Client: My target is 5-formyltetrahydrofolate cyclo-ligase from Actinomycetes. The site is a largely hydrophobic patch of helix, strands and loops, with a few charged residues.

Target sequence: MIAAYLPVGSEPGSVRMLDALLDRGIRILLPIARNDEAGVPMALRWGYYAREELVDAPFGLREPANPVAGSAAALAEAQLVLVPALAVDKRGNRLGRGAGFYDRSLGFAAQATPLVTPLFIGEIRDELPAGPHDVPVTHAITADGLVTLGAGTWQT

Starting minibinder: MNMNRREFLEYLRELAEKSDEERAKLTREGIEHVESVVDLDSDDLSREEQLEFNFYMTVLFADKVVNQ

Computed backbone of the complex, before any changes:
């Protein structure tokens, strides 16, 4: 089982990719994003992906039509997490769209779980701002290959 | 034994079409040795080719982690 995302704009990913993963017998969690009553992003909840069962969701997103009663803790069961970002740095810090859903969510993943950001060439930067509670991603995938992030000296 | 990124993209396409056992073996070898067999300094891929590369690499890596 993995956690994945549906792409926004031109970022990497597609429904075709999710369907190819289903064809390999891989169960897929997709994010369910909500703000609280004060307008603050909540940790992502998750629902299982099934073909042709996506619906429109807040924030210009799409989400599973039949969400499982999964808490944010469902991410602990994922063997790999695909994480969207506009860029990453060599330590695994992410430039996101600013909402903070993943920053509130990635701490639920198991410690050794690969956190992987698909990107275009040039989107791995030298340095990005990071908050003290942000969870760095562990890998990037670009046309240059699979890249391990986090300087490598401590995290393997 | 170096190949360019377009040649590696064709390799990934062919790998994705193989049986589960063949993919498991070849994906392990390819993923672990990509820097030794691919010229990674080329950035001549179009945006569409980069998306296709991301598609195959992501699917094959996820398959390795989950099914292997």
């Amino acid at each position: 089982m993995i956690a994945a995302y549906l792409p926004v704009g031109s970022e990497p990913g597609s429904v075709r990719m999710l369907d190819a993963l289903l064809d390999r017998g891989i169960r897929i969690l997709l994010p369910i994003a909500r703000n609280d009553e004060a307008g603050v992003p909540m940790a992502l909840r998750w629902g299982y992906y099934a073909r042709e069962e996506l619906v429109d969701a807040p924030f210009g997103l799409r989400e599973p039509a039949n969400p499982v009663a999964g808490s944010a803790a469902a991410l602990a069961e994922a063997q790999l997490v695909l994480v969207p970002a506009l860029a990453v740095d060599k330590r695994g810090n992410r430039l996101g769209r600013g909402a903070g859903f993943y920053d509130r969510s990635l701490g639920f993943a198991a410690q050794a779980t690969p956190l992987v950001t698909p990107l275009f060439i040039g989107e791995i930067r030298d340095e990005l701002p990071a908050g003290p509670h942000d969870v760095p991603v562990t890998h990037a995938i670009t046309a240059d290959g699979l890249v391990t992030l986090g300087a490598g000296t401590w995290q393997t | 034994m170096n190949m360019n990124r377009r040649e590696f993209l064709e390799y990934l396409r062919e790998l994705a079409e193989k049986s589960d056992e063949e993919r498991a073996k070849l994906t392990r070898e390819g993923i672990e040795h990509v820097e030794s067999v691919v010229d990674l300094d080329s950035d001549d891929l179009s945006r569409e080719e980069q998306l296709e590369f991301n598609f195959y690499m992501t699917v094959l890596f996820a398959d390795k982690v989950v099914n292997q």

Consultant: The binder meets that patch mainly through its third helix. All structures and outcomes here are computed, and none is confirmed by experiment. Each step is compared with the template, the best design so far.

Client: What does Arg6→Lys do in the binder's first helix?

Consultant: Arg6 has no lasting target contact. Predicted affinity is higher, and Lys6 enters the template. Lysine makes no contact either, so the gain is unexplained.

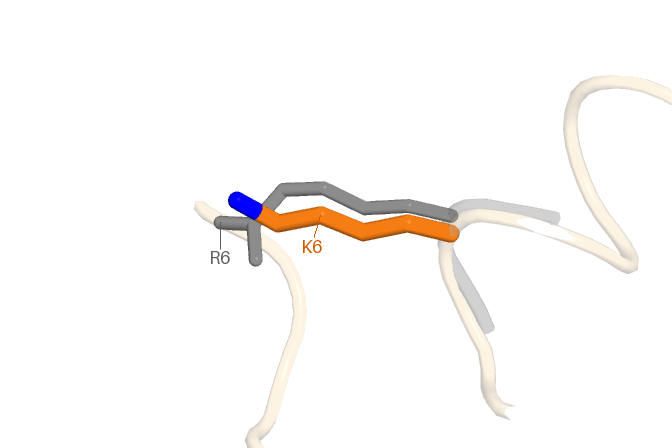
Arg6→Lys, with the old side chain gray and the new orange; target residues, blue elsewhere, are too distant to draw. These views use one predicted model apiece and draw its polar contacts as dashes; the text goes by what most predictions agree on, which may be fewer bonds.

Client: And Leu51→Gln with Val65→Phe, in the third helix?

Consultant: Leu51 rests against target Pro12 and Phe120, and Val65 against target Gln79 and Leu80. The modelled interface deteriorates sharply, so both are dropped. Gln51 trades Pro12 for hydrogen bonds to the target backbone at Ser10 and Glu11, while Phe65 meets target Leu80 and Pro114. Either added polarity or added bulk could be responsible.

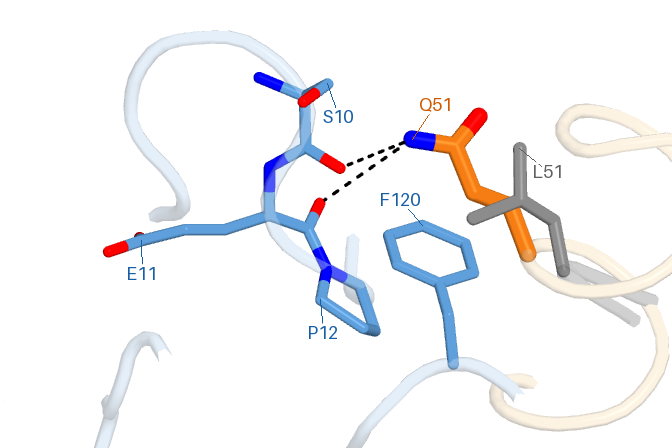
Leu51→Gln beside target Ser10, Glu11, Pro12 and Phe120.

Client: What about Asp20→Gly?

Consultant: This loop aspartate makes no stable target contact. The replacement is predicted to diminish binding and is discarded. Glycine adds no contact and may loosen the loop.

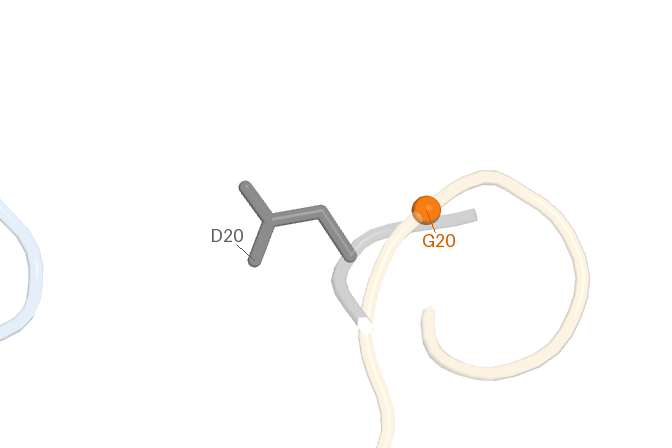
Asp20→Gly, with no target residue nearby.

Client: Suppose Lys18→Glu comes with Leu51→Met?

Consultant: Lys18, in the first helix, lies off the interface, while Leu51 touches target Pro12 and Phe120. The modelled interface improves, and both join the template. Met51 keeps those partners, Glu18 has none, and the binder's N-terminus gains hydrogen bonds to target Thr148. Neither replacement can be credited alone.

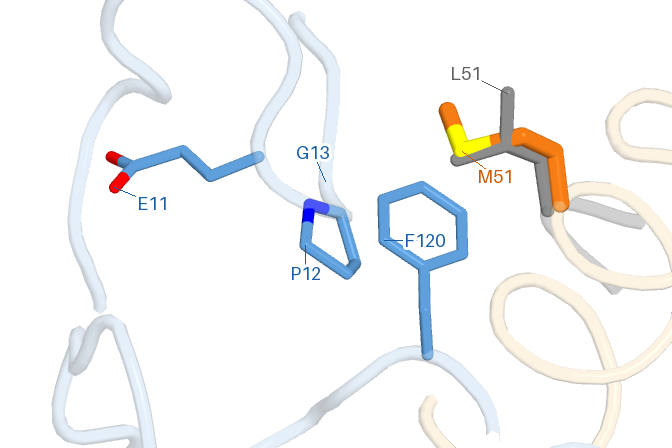
Leu51→Met beside target Glu11, Pro12, Gly13 and Phe120.

Client: How does Ser36→Lys fare in the second helix?

Consultant: Ser36 has no regular partner on the target. Predicted affinity is much higher, so Lys36 is carried forward. It has no partner either, but binder Met1 now touches target Leu146, and binder Ser42 meets target Ile121 and hydrogen-bonds to Asp144. The benefit may come indirectly, from a shift in how the binder sits.

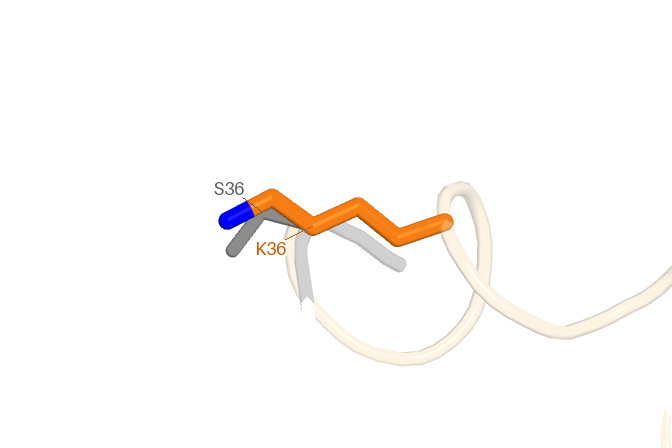
Ser36→Lys, with the old binder laid onto the new pose and no target residue nearby.

Client: What of Ser19→Glu together with Met51→Leu?

Consultant: Ser19 is in a loop off the interface, and Met51 now leans on target Phe120. This pair is far less likely to bind, by the model, and the template stands. Leu51 keeps Phe120 and Glu19 contacts nothing, but the binder's new Met1 and Ser42 contacts vanish. This step cannot separate the two replacements.

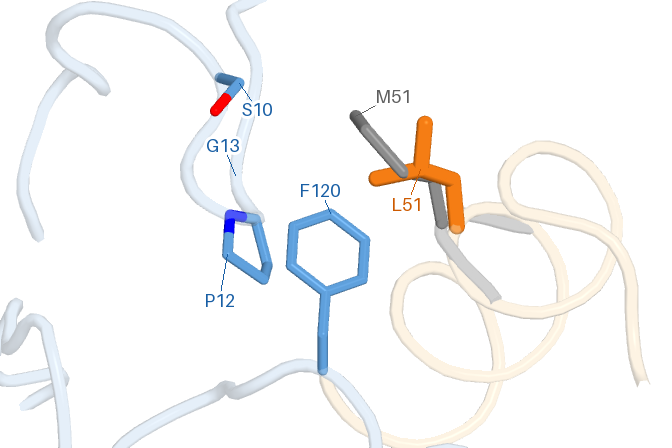
Met51→Leu beside target Ser10, Pro12, Gly13 and Phe120.

Client: And Ser19→Glu alone?

Consultant: Although the serine has no target partner, predicted affinity is much lower, so it stays. The same Met1 and Ser42 contacts go. Glu19 is thus enough for a large loss, perhaps by altering the loop's shape.

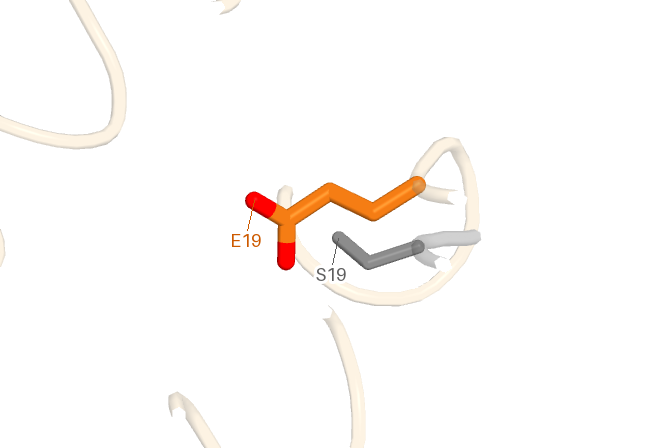
Ser19→Glu, with the old binder laid onto the new pose and no target residue nearby.

Client: What happens with Arg23→Lys in the second helix?

Consultant: Arg23 sits near the like charge of target Arg24. The modelled interface deteriorates greatly, and arginine is retained. Lys23 has no lasting contact, and the Met1 and Ser42 contacts disappear again. Easing repulsion should help, so local charge does not explain this.

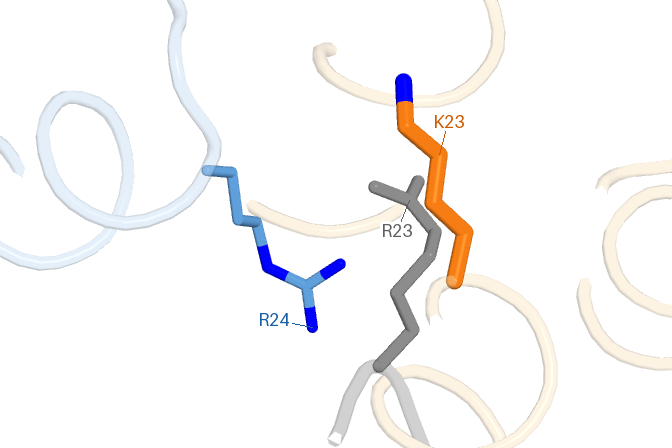
Arg23→Lys beside target Arg24.

Client: How about Leu45→Val?

Consultant: This loop leucine only grazes target Ile121 and Ala143. Valine is predicted to diminish binding strongly and is rejected. It settles against Ile121 while binder Ser42 loses its hold there, suggesting that the branched side chain rearranges the loop.

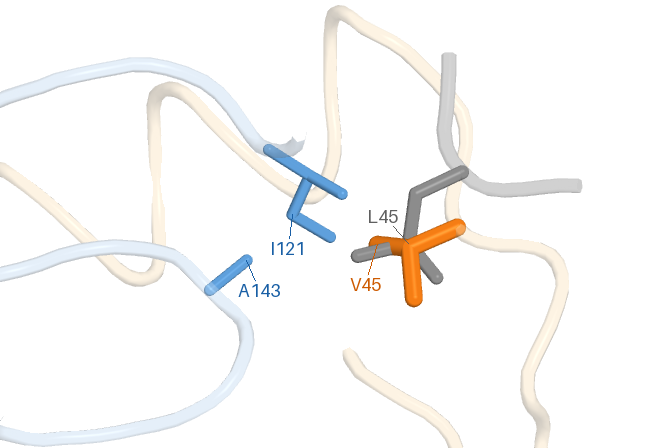
Leu45→Val beside target Ile121 and Ala143.

Client: What if Val38→Leu accompanies Met51→Leu?

Consultant: Val38 is a loop residue without target contacts, and Met51 touches target Phe120. Predicted affinity is about the same, leaving the template unchanged. Leu38 touches nothing, while Leu51 reaches target Pro12 and Phe120. Either hydrophobic residue seems acceptable at 51, unless Leu38 masks a difference.

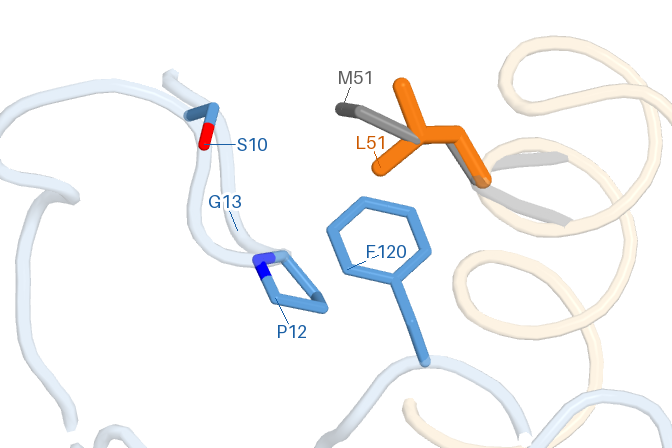
Met51→Leu near target Ser10, Pro12, Gly13 and Phe120.

Client: And Val59→Trp in the third helix?

Consultant: Val59 nestles against target Met17, Ala20 and Leu21. The modelled interface is about as good as before, so valine stays. Tryptophan exchanges Met17 for target Arg24, which also gains salt bridges from binder Asp20 and Glu22. There appears to be room for bulk, without a net reward.

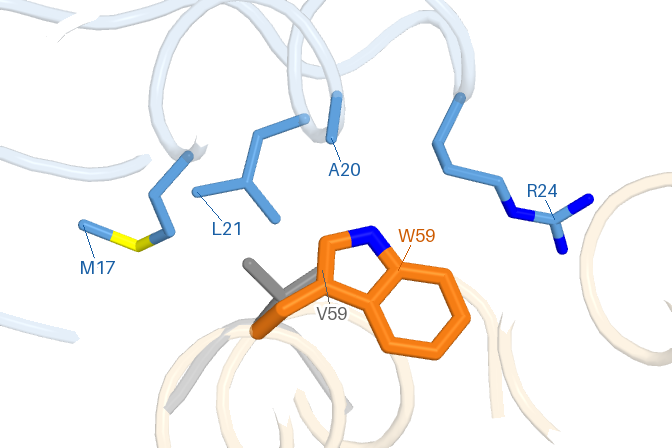
Val59→Trp beside target Met17, Ala20, Leu21 and Arg24.

Client: What do Gln50→Asp and Met51→Ala do together?

Consultant: Both original residues touch target Phe120; Gln50 also meets target Ile121 and Ala143 and hydrogen-bonds to Ile121's backbone. Predicted affinity is far lower, and neither replacement is kept. Asp50 preserves those contacts, but Ala51 hardly reaches Phe120. Lost packing or a charge beside hydrophobic residues could each be the cause.

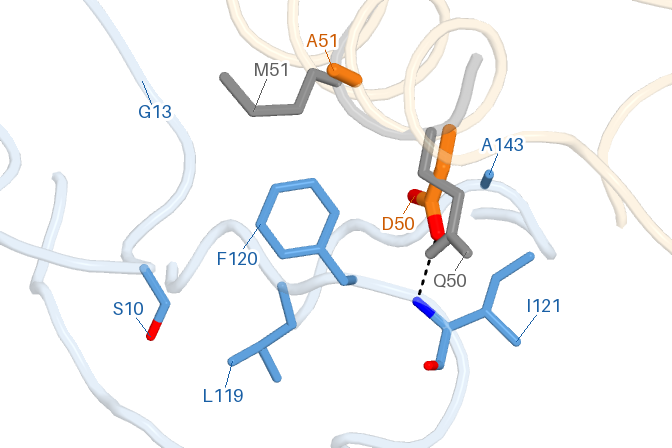
Gln50→Asp and Met51→Ala beside target Leu119, Phe120, Ile121 and Ala143.

Client: Further along that helix, what about Ala62→Arg?

Consultant: Ala62 lightly brushes target Leu21, Ile26 and Leu80. By the model, the variant is much less likely to bind, so alanine remains. Arginine reaches target Ile2 and Leu80, but a long, charged side chain probably fits poorly in such nonpolar surroundings.

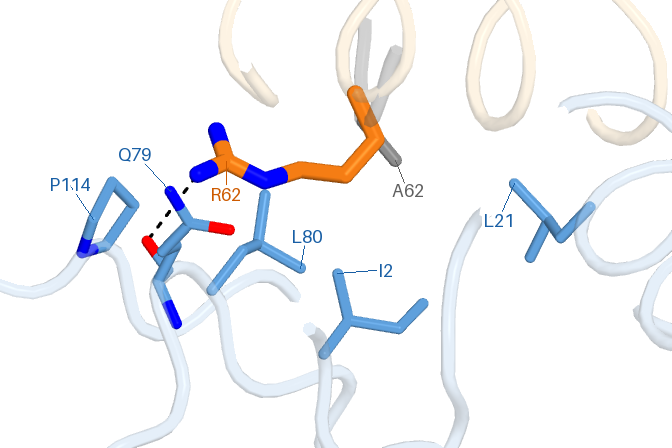
Ala62→Arg beside target Ile2, Leu21 and Leu80.

Client: What follows from Phe55→Ala, in the same helix?

Consultant: The ring lies across target Arg16, Met17 and Ala20. Removing it is predicted to diminish binding sharply, and the template holds. Alanine just skims Met17, probably leaving that part of the target helix uncovered.

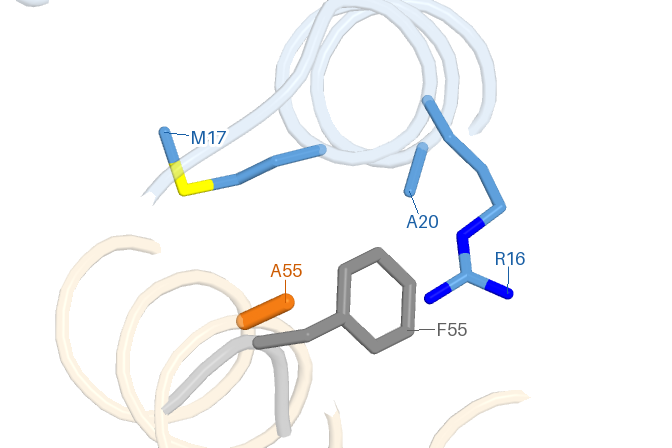
Phe55→Ala beside target Arg16, Met17 and Ala20.

Client: And Phe61→Pro?

Consultant: Phe61 sits among target Leu80, Val116 and Leu146. The modelled interface deteriorates severely, so proline is set aside. It touches only target Trp154, giving up the hydrophobic cluster, and with no backbone amide hydrogen it may also distort the third helix.

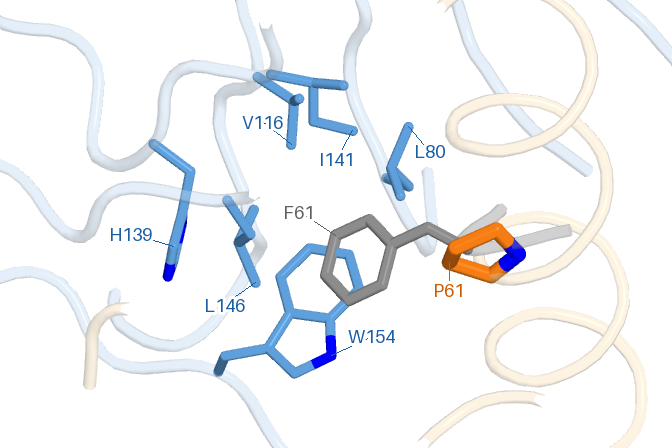
Phe61→Pro beside target Leu80, Val116, Leu146 and Trp154.

Client: How does Phe53→Leu compare?

Consultant: Phe53, also in the third helix, covers target Thr142, Ala143 and Gly145. Predicted affinity is lower, and phenylalanine stays. Leucine holds only Ala143, suggesting that a flat ring spans this turn better.

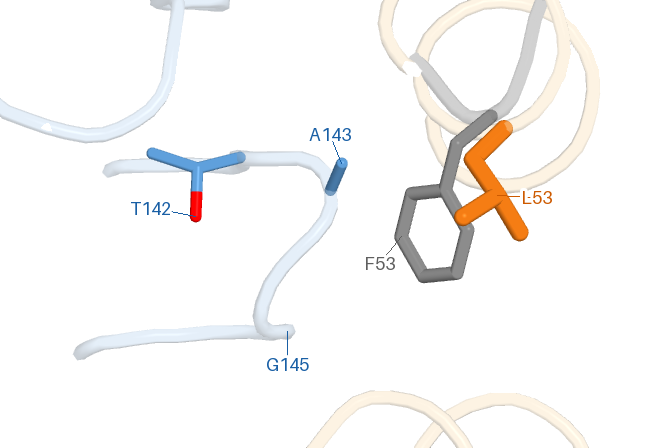
Phe53→Leu beside target Thr142, Ala143 and Gly145.

Client: What about Leu26→Ile in the second helix?

Consultant: Leu26 makes glancing contact with target Arg24. The replacement is predicted to diminish binding greatly and is dropped. Isoleucine meets Arg24 more fully, yet the binder's Met1 and Ser42 contacts are lost. Branching near the backbone may disturb how the helices pack.

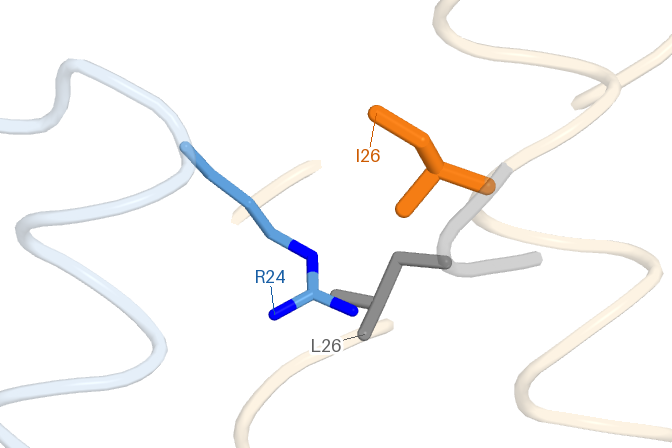
Leu26→Ile beside target Arg24, with the old binder laid onto the new pose.

Client: What does Phe55→Glu give?

Consultant: The ring again starts on target Arg16, Met17 and Ala20. Predicted affinity is much lower, so the template is unchanged. Glutamate touches target Gly13, hydrogen-bonds to Ser14 and forms a salt bridge with Arg16, but these apparently cannot repay the lost hydrophobic burial.

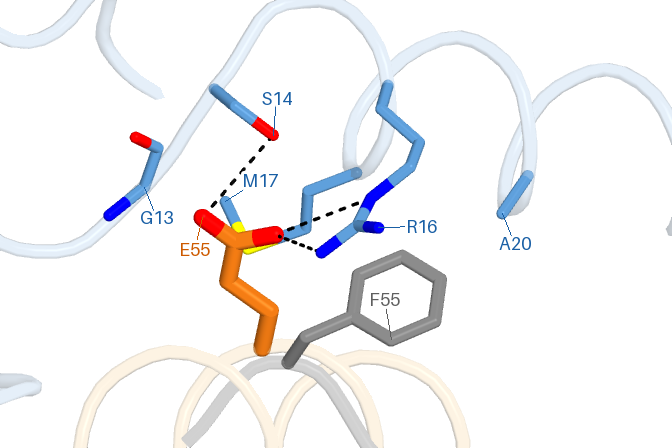
Phe55→Glu beside target Gly13, Ser14, Arg16, Met17 and Ala20.

Client: And Phe55→Met?

Consultant: From the same ring contacts, the modelled interface deteriorates, though less than with alanine or glutamate, and Phe55 stays. Methionine keeps target Arg16 and Met17 but misses Ala20, so a flexible hydrophobic chain seems only a partial substitute.

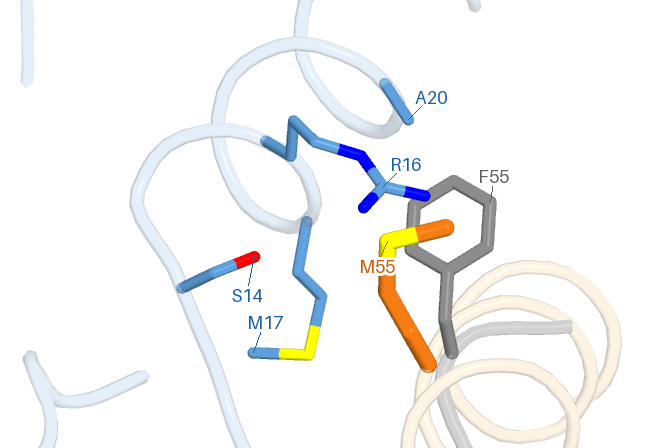
Phe55→Met beside target Ser14, Arg16, Met17 and Ala20.

Client: Which design is best overall?

Consultant: The template carrying Arg6→Lys, Lys18→Glu, Ser36→Lys and Leu51→Met. Its predicted affinity is far higher than the starting design's, and its interface is modelled with confidence.

Final sequence: MNMNRKEFLEYLRELAEESDEERAKLTREGIEHVEKVVDLDSDDLSREEQMEFNFYMTVLFADKVVNQ

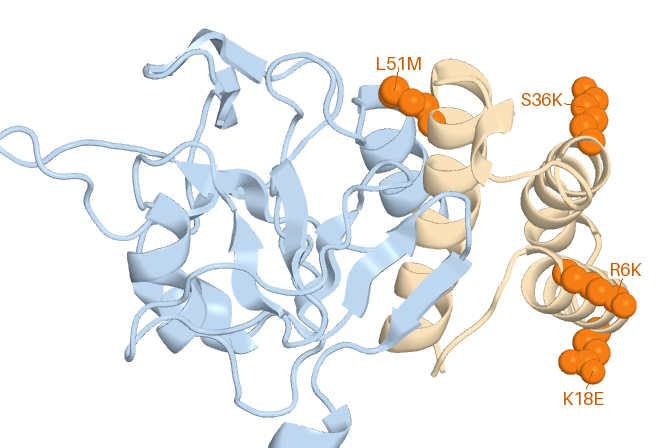
The final complex, with the target pale blue, the binder pale orange and the changed side chains as orange spheres.

Client: So what does this target want from a binder?

Consultant: The predictions favor a helix with a broad hydrophobic face: Phe53 over target Thr142 and Ala143, Phe55 across target Arg16, Met17 and Ala20, and Phe61 among target Leu80, Val116 and Leu146. Binder position 51 suits methionine or leucine against target Phe120, 59 accepts valine or tryptophan, and 62 prefers alanine to arginine.

Polar contacts accompany that face, though no step isolates them. Binder Gln50 and Asn54 hydrogen-bond to the target backbone, while binder Arg5, Glu52 and Asp63 pair with target Asp144, Arg16 and Arg24, respectively.

Elsewhere in the binder, the model favors lysine at 6 and 36, and keeping Ser19, Asp20, Arg23, Leu26 and Leu45. It argues against shrinking the aromatic residues, trading their packing for charge, or putting proline in the binding helix, and against assuming that a conservative replacement at the edge is harmless.